Designing a minibinder for a Paraburkholderia helix-turn-helix protein

The target is a helix-turn-helix protein from Paraburkholderia, possibly a single domain of it: MRDVNETIGARIRRLRKEKNMTLSSVGARIRMHTSYVGQVERNEHEPGLMMAAELSKLFGVSLDYIAGLTDREQNPYVKRSSA

The starting binder has 94 residues: SAEYREAQEELLSLAIALAFGQLSPEEAREAIKELLKNPKMRELFKEIVKNGAAKVIAYAEKKLGSIRKSPEEKQKIIDRIQDLVDEIKKILNQ

Predicted structure:
Amino acid sequence: MRDVNETIGARIRRLRKEKNMTLSSVGARIRMHTSYVGQVERNEHEPGLMMAAELSKLFGVSLDYIAGLTDREQNPYVKRSSA
Amino acid sequence: SAEYREAQEELLSLAIALAFGQLSPEEAREAIKELLKNPKMRELFKEIVKNGAAKVIAYAEKKLGSIRKSPEEKQKIIDRIQDLVDEIKKILNQ
């Protein structure tokens, strides 16, 4: 569900929960500390484009969606979402 | 117009995907050809080519301004926008 007031951190948390993943498992997959992932989800730090790219691969959504550039979860032209 | 901005957003979306390796140049070319099948999108892309890549780049810089990025990441996206506009121009001139 999209919320026009959804923060980038809240978006990342929602996507993680939809995949039934823990903070530590996300951190392991994108090679970042568990605490940093938590800080990003709480909007204490902004994710960079590189972190957004890794989360995009992990959650199977477009990078620009993770980065807050669009409300469209999928780039319709990117055919290689997660297997 | 809102439609023109939407076309710029499609280009930016493709450019980001290219810059971060989520879309190959061949896939981007196919995506452009698919977009150009829509007559409305074709007219909007003609306008983008006429205005030049600089306007799309300025739009991209505005959209990316609040996002933490390295100068290298930013330049990759700018370069892909230039590549995409050039490709659209080539396709439209056939």

The site combines a largely nonpolar patch of the target (Leu49, Met50, Ala53, Leu63, Ala67, Leu69) with a loop bearing Arg72, Asn75, Tyr77 and Val78. The binder's first helix reaches both. All structures and effects on binding here are computed predictions, not measurements. Each variant is made from the running best, initially the starting design, and compared with it.

I67M changes a binder loop residue that rests against the target's Leu49, Ala67 and Leu69. The predicted effect on binding is an impairment. Methionine keeps Leu49 and Ala67 but trades Leu69 for Gly48, while binder Ser66 gains a hydrogen bond to target Glu46. Branched isoleucine may fill this nonpolar spot better than a flexible chain.

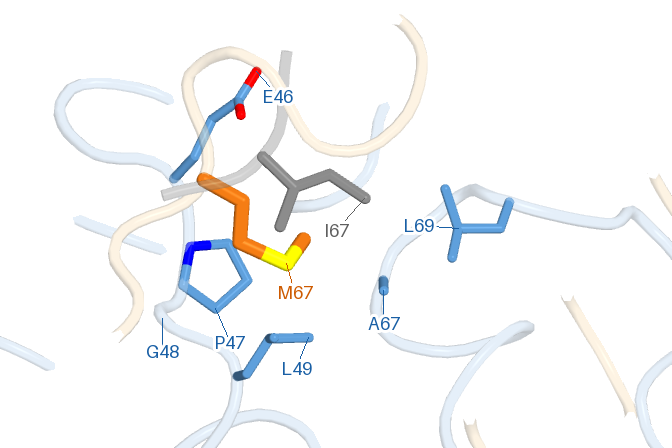
I67M near target Gly48, Leu49, Ala67 and Leu69, with the old side chain gray, the new one orange and target residues blue. Here and below, any dashes link polar atoms that lie close in one sampled model; a bond that most other predictions lack is treated as absent in the text.

A17R replaces a first-helix alanine that grazes target Asn75 and Val78. Introducing it sharply decreases predicted affinity. No reliable bound arrangement emerges, perhaps because a long, charged side chain cannot fit there.

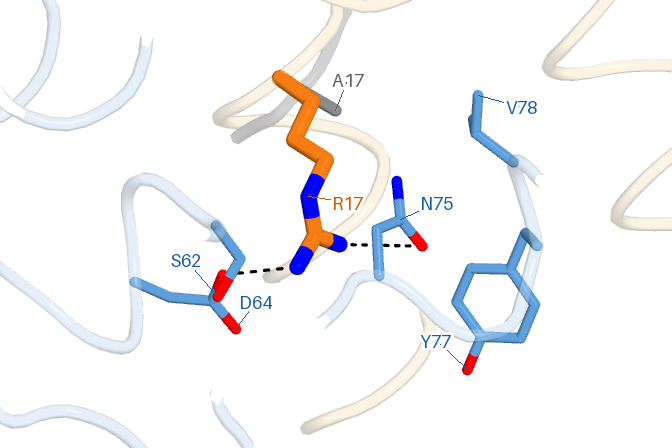
A17R with target Asp64, Asn75, Tyr77 and Val78.

K63E reverses the charge of a fourth-helix lysine in light contact with target Leu69. If it were made, binding would probably be severely compromised. The complex is too uncertain to read contacts from, and the lysine's faint contact does little to explain the loss.

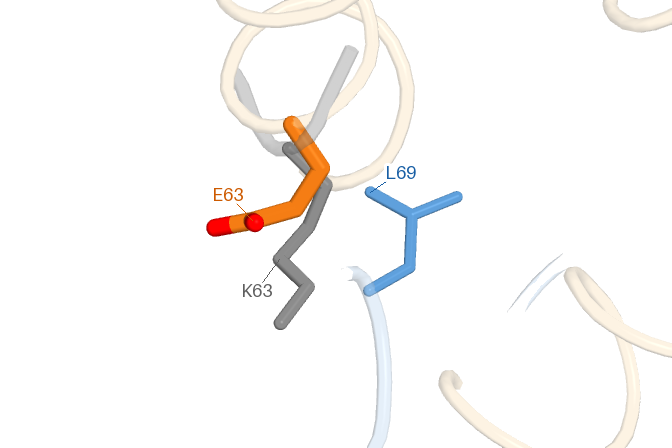
K63E laid onto the earlier design's pose, beside target Leu69.

K63M gives that same lysine, at the edge of target Leu69, an uncharged replacement of similar length. The predicted verdict is greatly reduced binding. Again the binder has no dependable placement, which suggests that the trouble with glutamate goes beyond its negative charge.

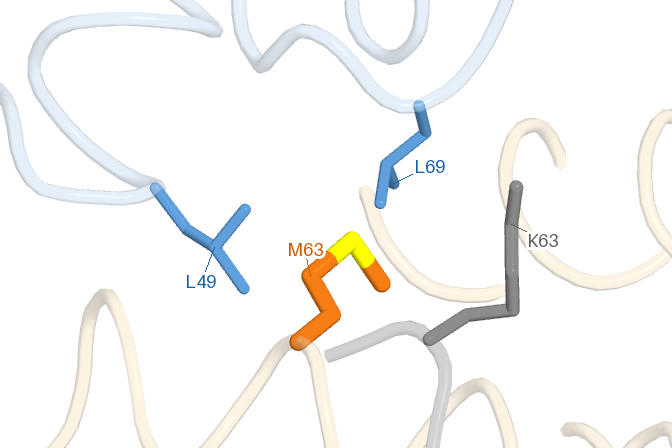
K63M laid onto the earlier design's pose, with target Leu49 and Leu69.

K63L puts a branched hydrophobic residue in place of the lysine next to target Leu69. It may render the binder far less potent at binding, by prediction, and its docking is unresolved. Every replacement tried removes the positive charge, so that charge may matter, though no salt bridge accounts for it.

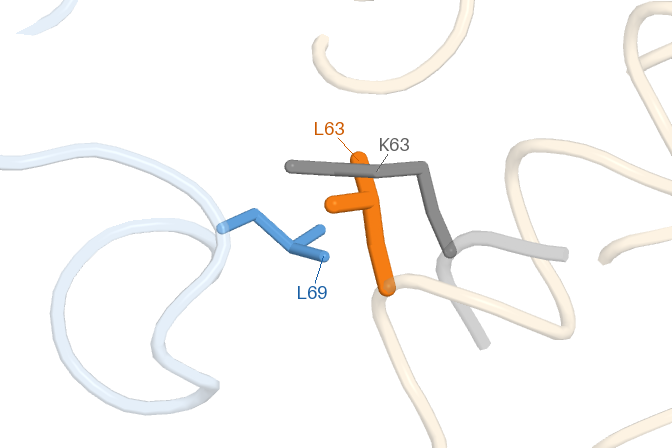
K63L beside target Leu69.

L23M alters a binder loop leucine that sits against target Val78. The computed result is a large impairment, with no trustworthy complex. Methionine is also nonpolar, so leucine's shape may be what counts.

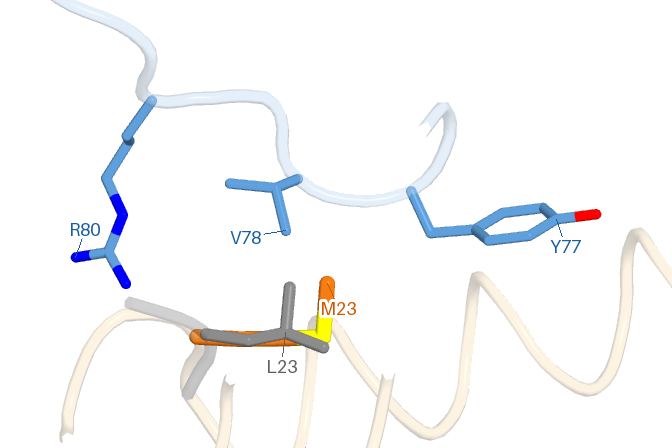
L23M laid onto the earlier design's pose, with target Tyr77, Val78 and Arg80.

L23F offers target Val78 an aromatic ring instead of that leucine. Introducing it greatly lowers predicted affinity and leaves the binding mode uncertain. Together with methionine, this suggests a close fit that takes neither a longer nor a bulkier side chain.

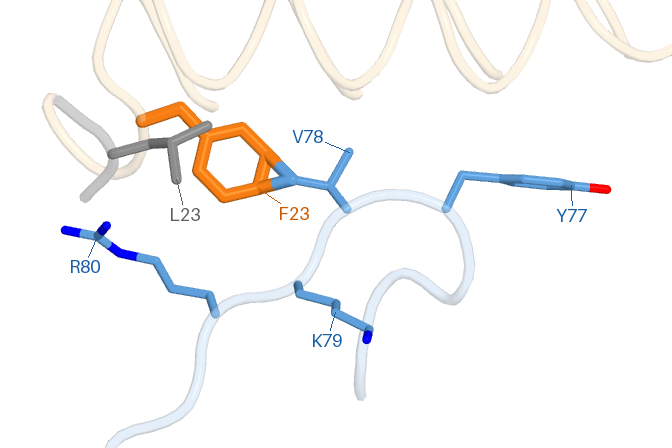
L23F with target Tyr77, Val78, Lys79 and Arg80.

A31I enlarges a second-helix alanine lying against target Tyr77. With this edit, binding is expected to be badly compromised. No convincing complex forms. Alanine probably leaves room for the tyrosine ring that isoleucine would take up.

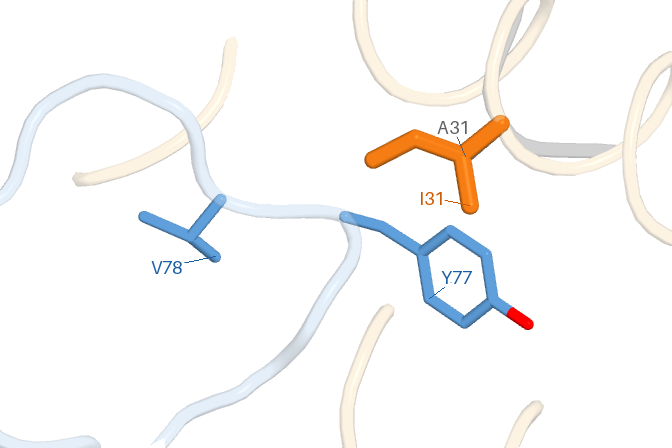
A31I laid onto the earlier design's pose, with target Tyr77 and Val78.

I67R returns to the isoleucine touching target Leu49, Ala67 and Leu69. The computed verdict is reduced binding, and the binder's position is unsure. Like methionine, arginine is long and flexible, and it also brings a charge to a nonpolar surface.

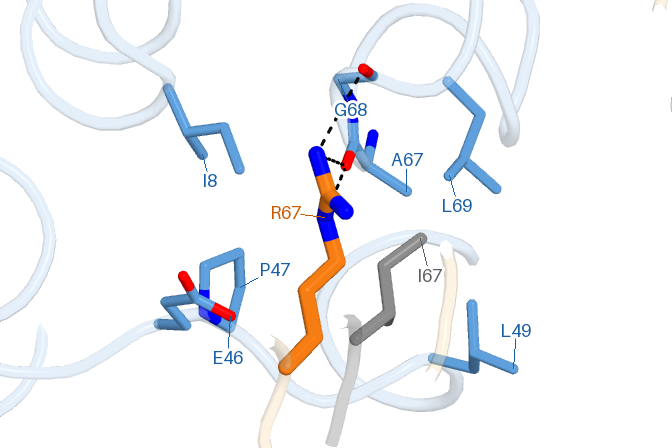
I67R with target Glu46, Leu49, Ala67 and Leu69.

I16L shifts the branch point of a first-helix side chain that presses on target Leu63. It is predicted to make the binder far more potent at binding, and it becomes part of the running best. Leu16 lightly touches target Leu49, Leu63, Asp64 and Leu69. Binder Gln22 gains a hydrogen bond to the backbone of target Ala53, and binder Ile67 reaches target Gly48. On target Tyr77, binder Glu34 comes into contact as Leu14 drops away. Leucine suits helices well and may let the whole interface settle better.

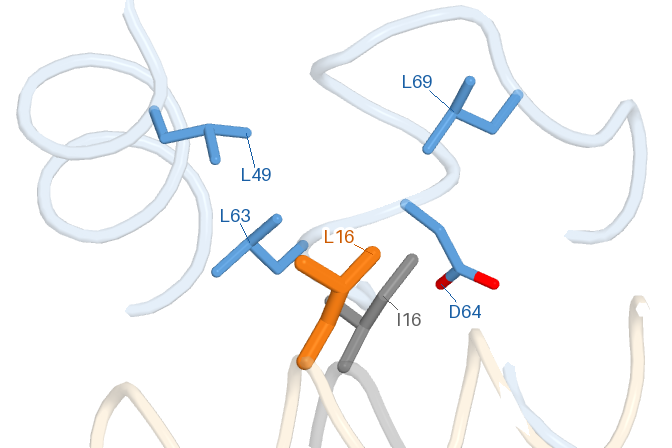
I16L with target Leu49, Leu63, Asp64 and Leu69.

E9K reverses a first-helix charge that has no lasting target contact. The modelled effect is a large impairment. Lys9 just brushes target Leu69. Binder Leu12 and Lys63 now lean on Leu69, and binder Ile67 moves from target Gly48 to Ala67. Hydrogen bonds from binder Ser13 to target Asn75 and from binder Gln22 to target Ala53 disappear, so the cost may lie in a shifted interface.

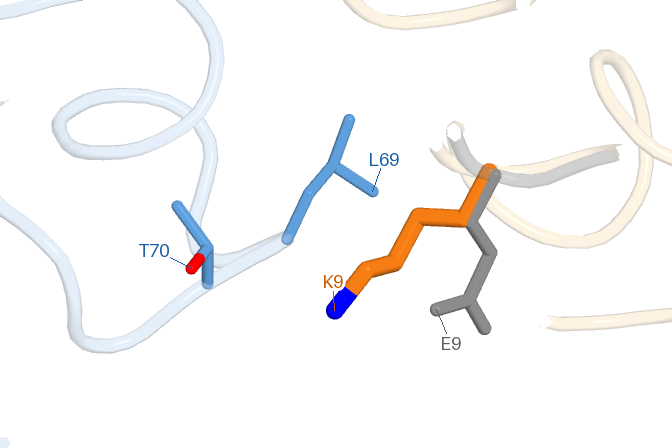
E9K with target Leu69 and Thr70.

F20K replaces the first-helix ring covering target Leu49, Met50, Ala53 and Leu63. Introducing it cuts predicted affinity steeply, and no credible bound structure results. Lysine presumably loses the ring's broad packing and puts a charge among hydrophobic side chains.

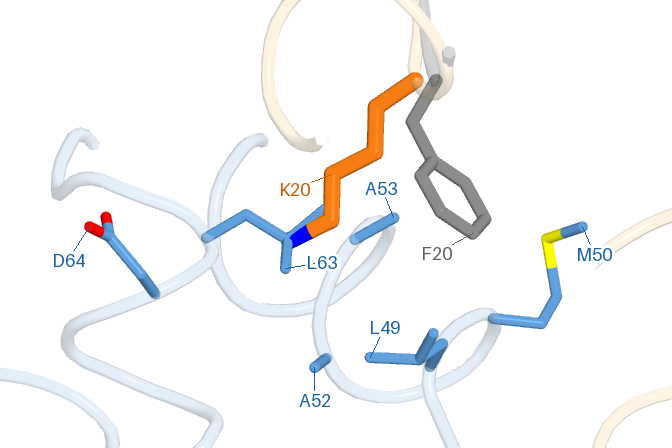
F20K laid onto the earlier design's pose, with target Leu49, Met50, Ala53 and Leu63.

Q75D changes a fifth-helix glutamine with no consistent target contact. If it were made, binding would probably be about the same. Aspartate also stays clear of the target, which likely explains the indifference. The edit is not kept.

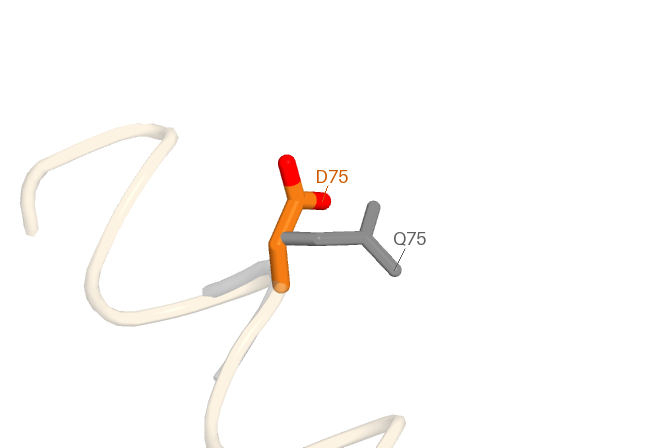
Q75D, with no target residue close enough to draw.

E73Y replaces a fifth-helix glutamate that, in the running best, lies against target Met50. The predicted verdict is much weaker binding. Tyrosine still meets Met50, and binder Lys63 gains target Leu69. However, binder Arg68 loses both its contact with target Gly48 and its backbone hydrogen bond with target Leu49, and binder Glu34 leaves target Tyr77. The ring may push the Arg68 loop out of place.

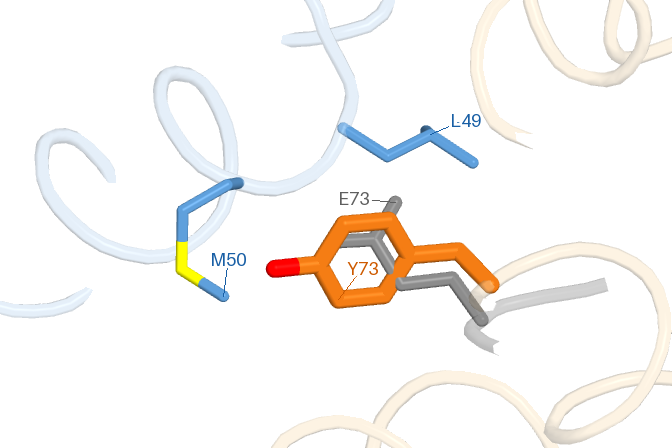
E73Y with target Leu49 and Met50.

E10K changes the first-helix glutamate that forms a salt bridge with target Arg72 and rests on Tyr77. It is expected to leave the binder far less potent at binding. Lys10 only skims Tyr77, where binder Leu14 replaces Glu34, and binder Ile67 loses target Gly48. The salt bridge is gone, and lysine probably repels the arginine.

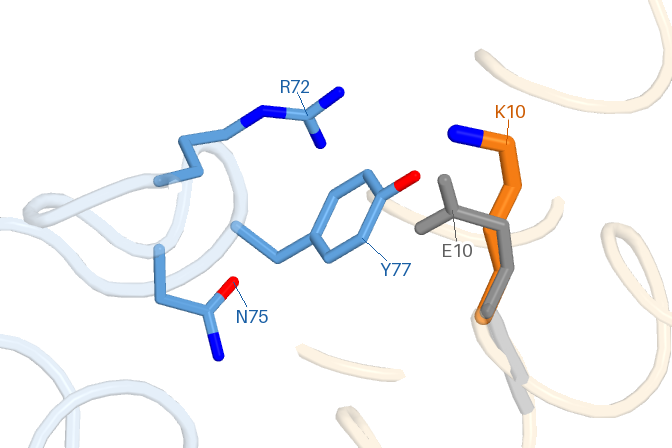
E10K with target Arg72, Asn75 and Tyr77.

E47K reverses a third-helix charge that makes no regular contact with the target. The predicted effect is an improvement, and the edit joins I16L in the running best. Lys47 does not engage the target either, while binder Lys63 takes over from Leu64 against target Leu69. That Lys63 contact also appears in variants that fare badly, so the contacts do not explain the gain.

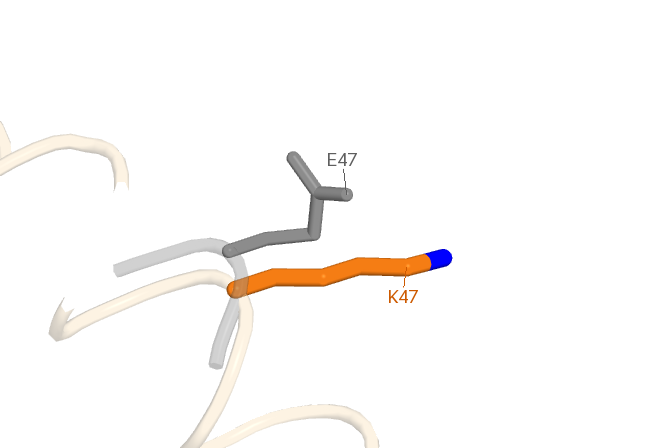
E47K, with no target residue near enough to draw.

E10P puts proline in place of the glutamate that pairs with target Arg72 and touches Tyr77. Introducing it decreases predicted affinity. Proline keeps contact with Tyr77, but binder Ala31 loses it. As with lysine, the missing salt bridge is a likely cause, and proline may also strain the helix.

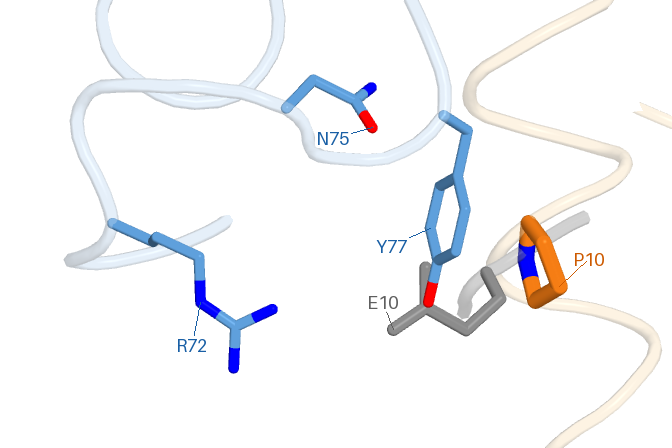
E10P with target Arg72, Asn75 and Tyr77.

The best design overall is I16L+E47K, with a confidently modelled interface and far better predicted binding than the start: SAEYREAQEELLSLALALAFGQLSPEEAREAIKELLKNPKMRELFKKIVKNGAAKVIAYAEKKLGSIRKSPEEKQKIIDRIQDLVDEIKKILNQ

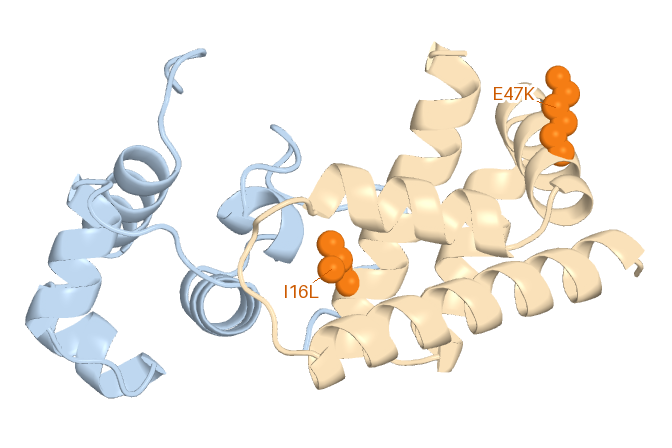
The final complex, with the target pale blue, the binder pale orange and the side chains that differ from the start as orange spheres.

On the target's nonpolar patch, the predictions favor hydrophobic binder residues of particular shapes: Phe20 over Leu49, Met50, Ala53 and Leu63, Leu16 against Leu63, and Ile67 against Gly48, Leu49 and Leu69. Along the target's loop, they favor a compact Leu23 at Val78, a small Ala31 at Tyr77 and an acidic Glu10 opposite Arg72. They also prefer lysine at binder positions 47 and 63, for reasons that remain unclear.

Hydrogen bonds complete the modelled interface, from binder Ser13 to target Asp64 and Asn75, from binder Gln22 to target Ala53 and Ser56, and between the backbones of binder Arg68 and target Leu49. None of these binder positions is tested directly. The predictions argue against extra bulk at binder positions 17, 23, 31 and 73, long flexible side chains at 67, proline at 10, and lysine at 9, 10 or 20.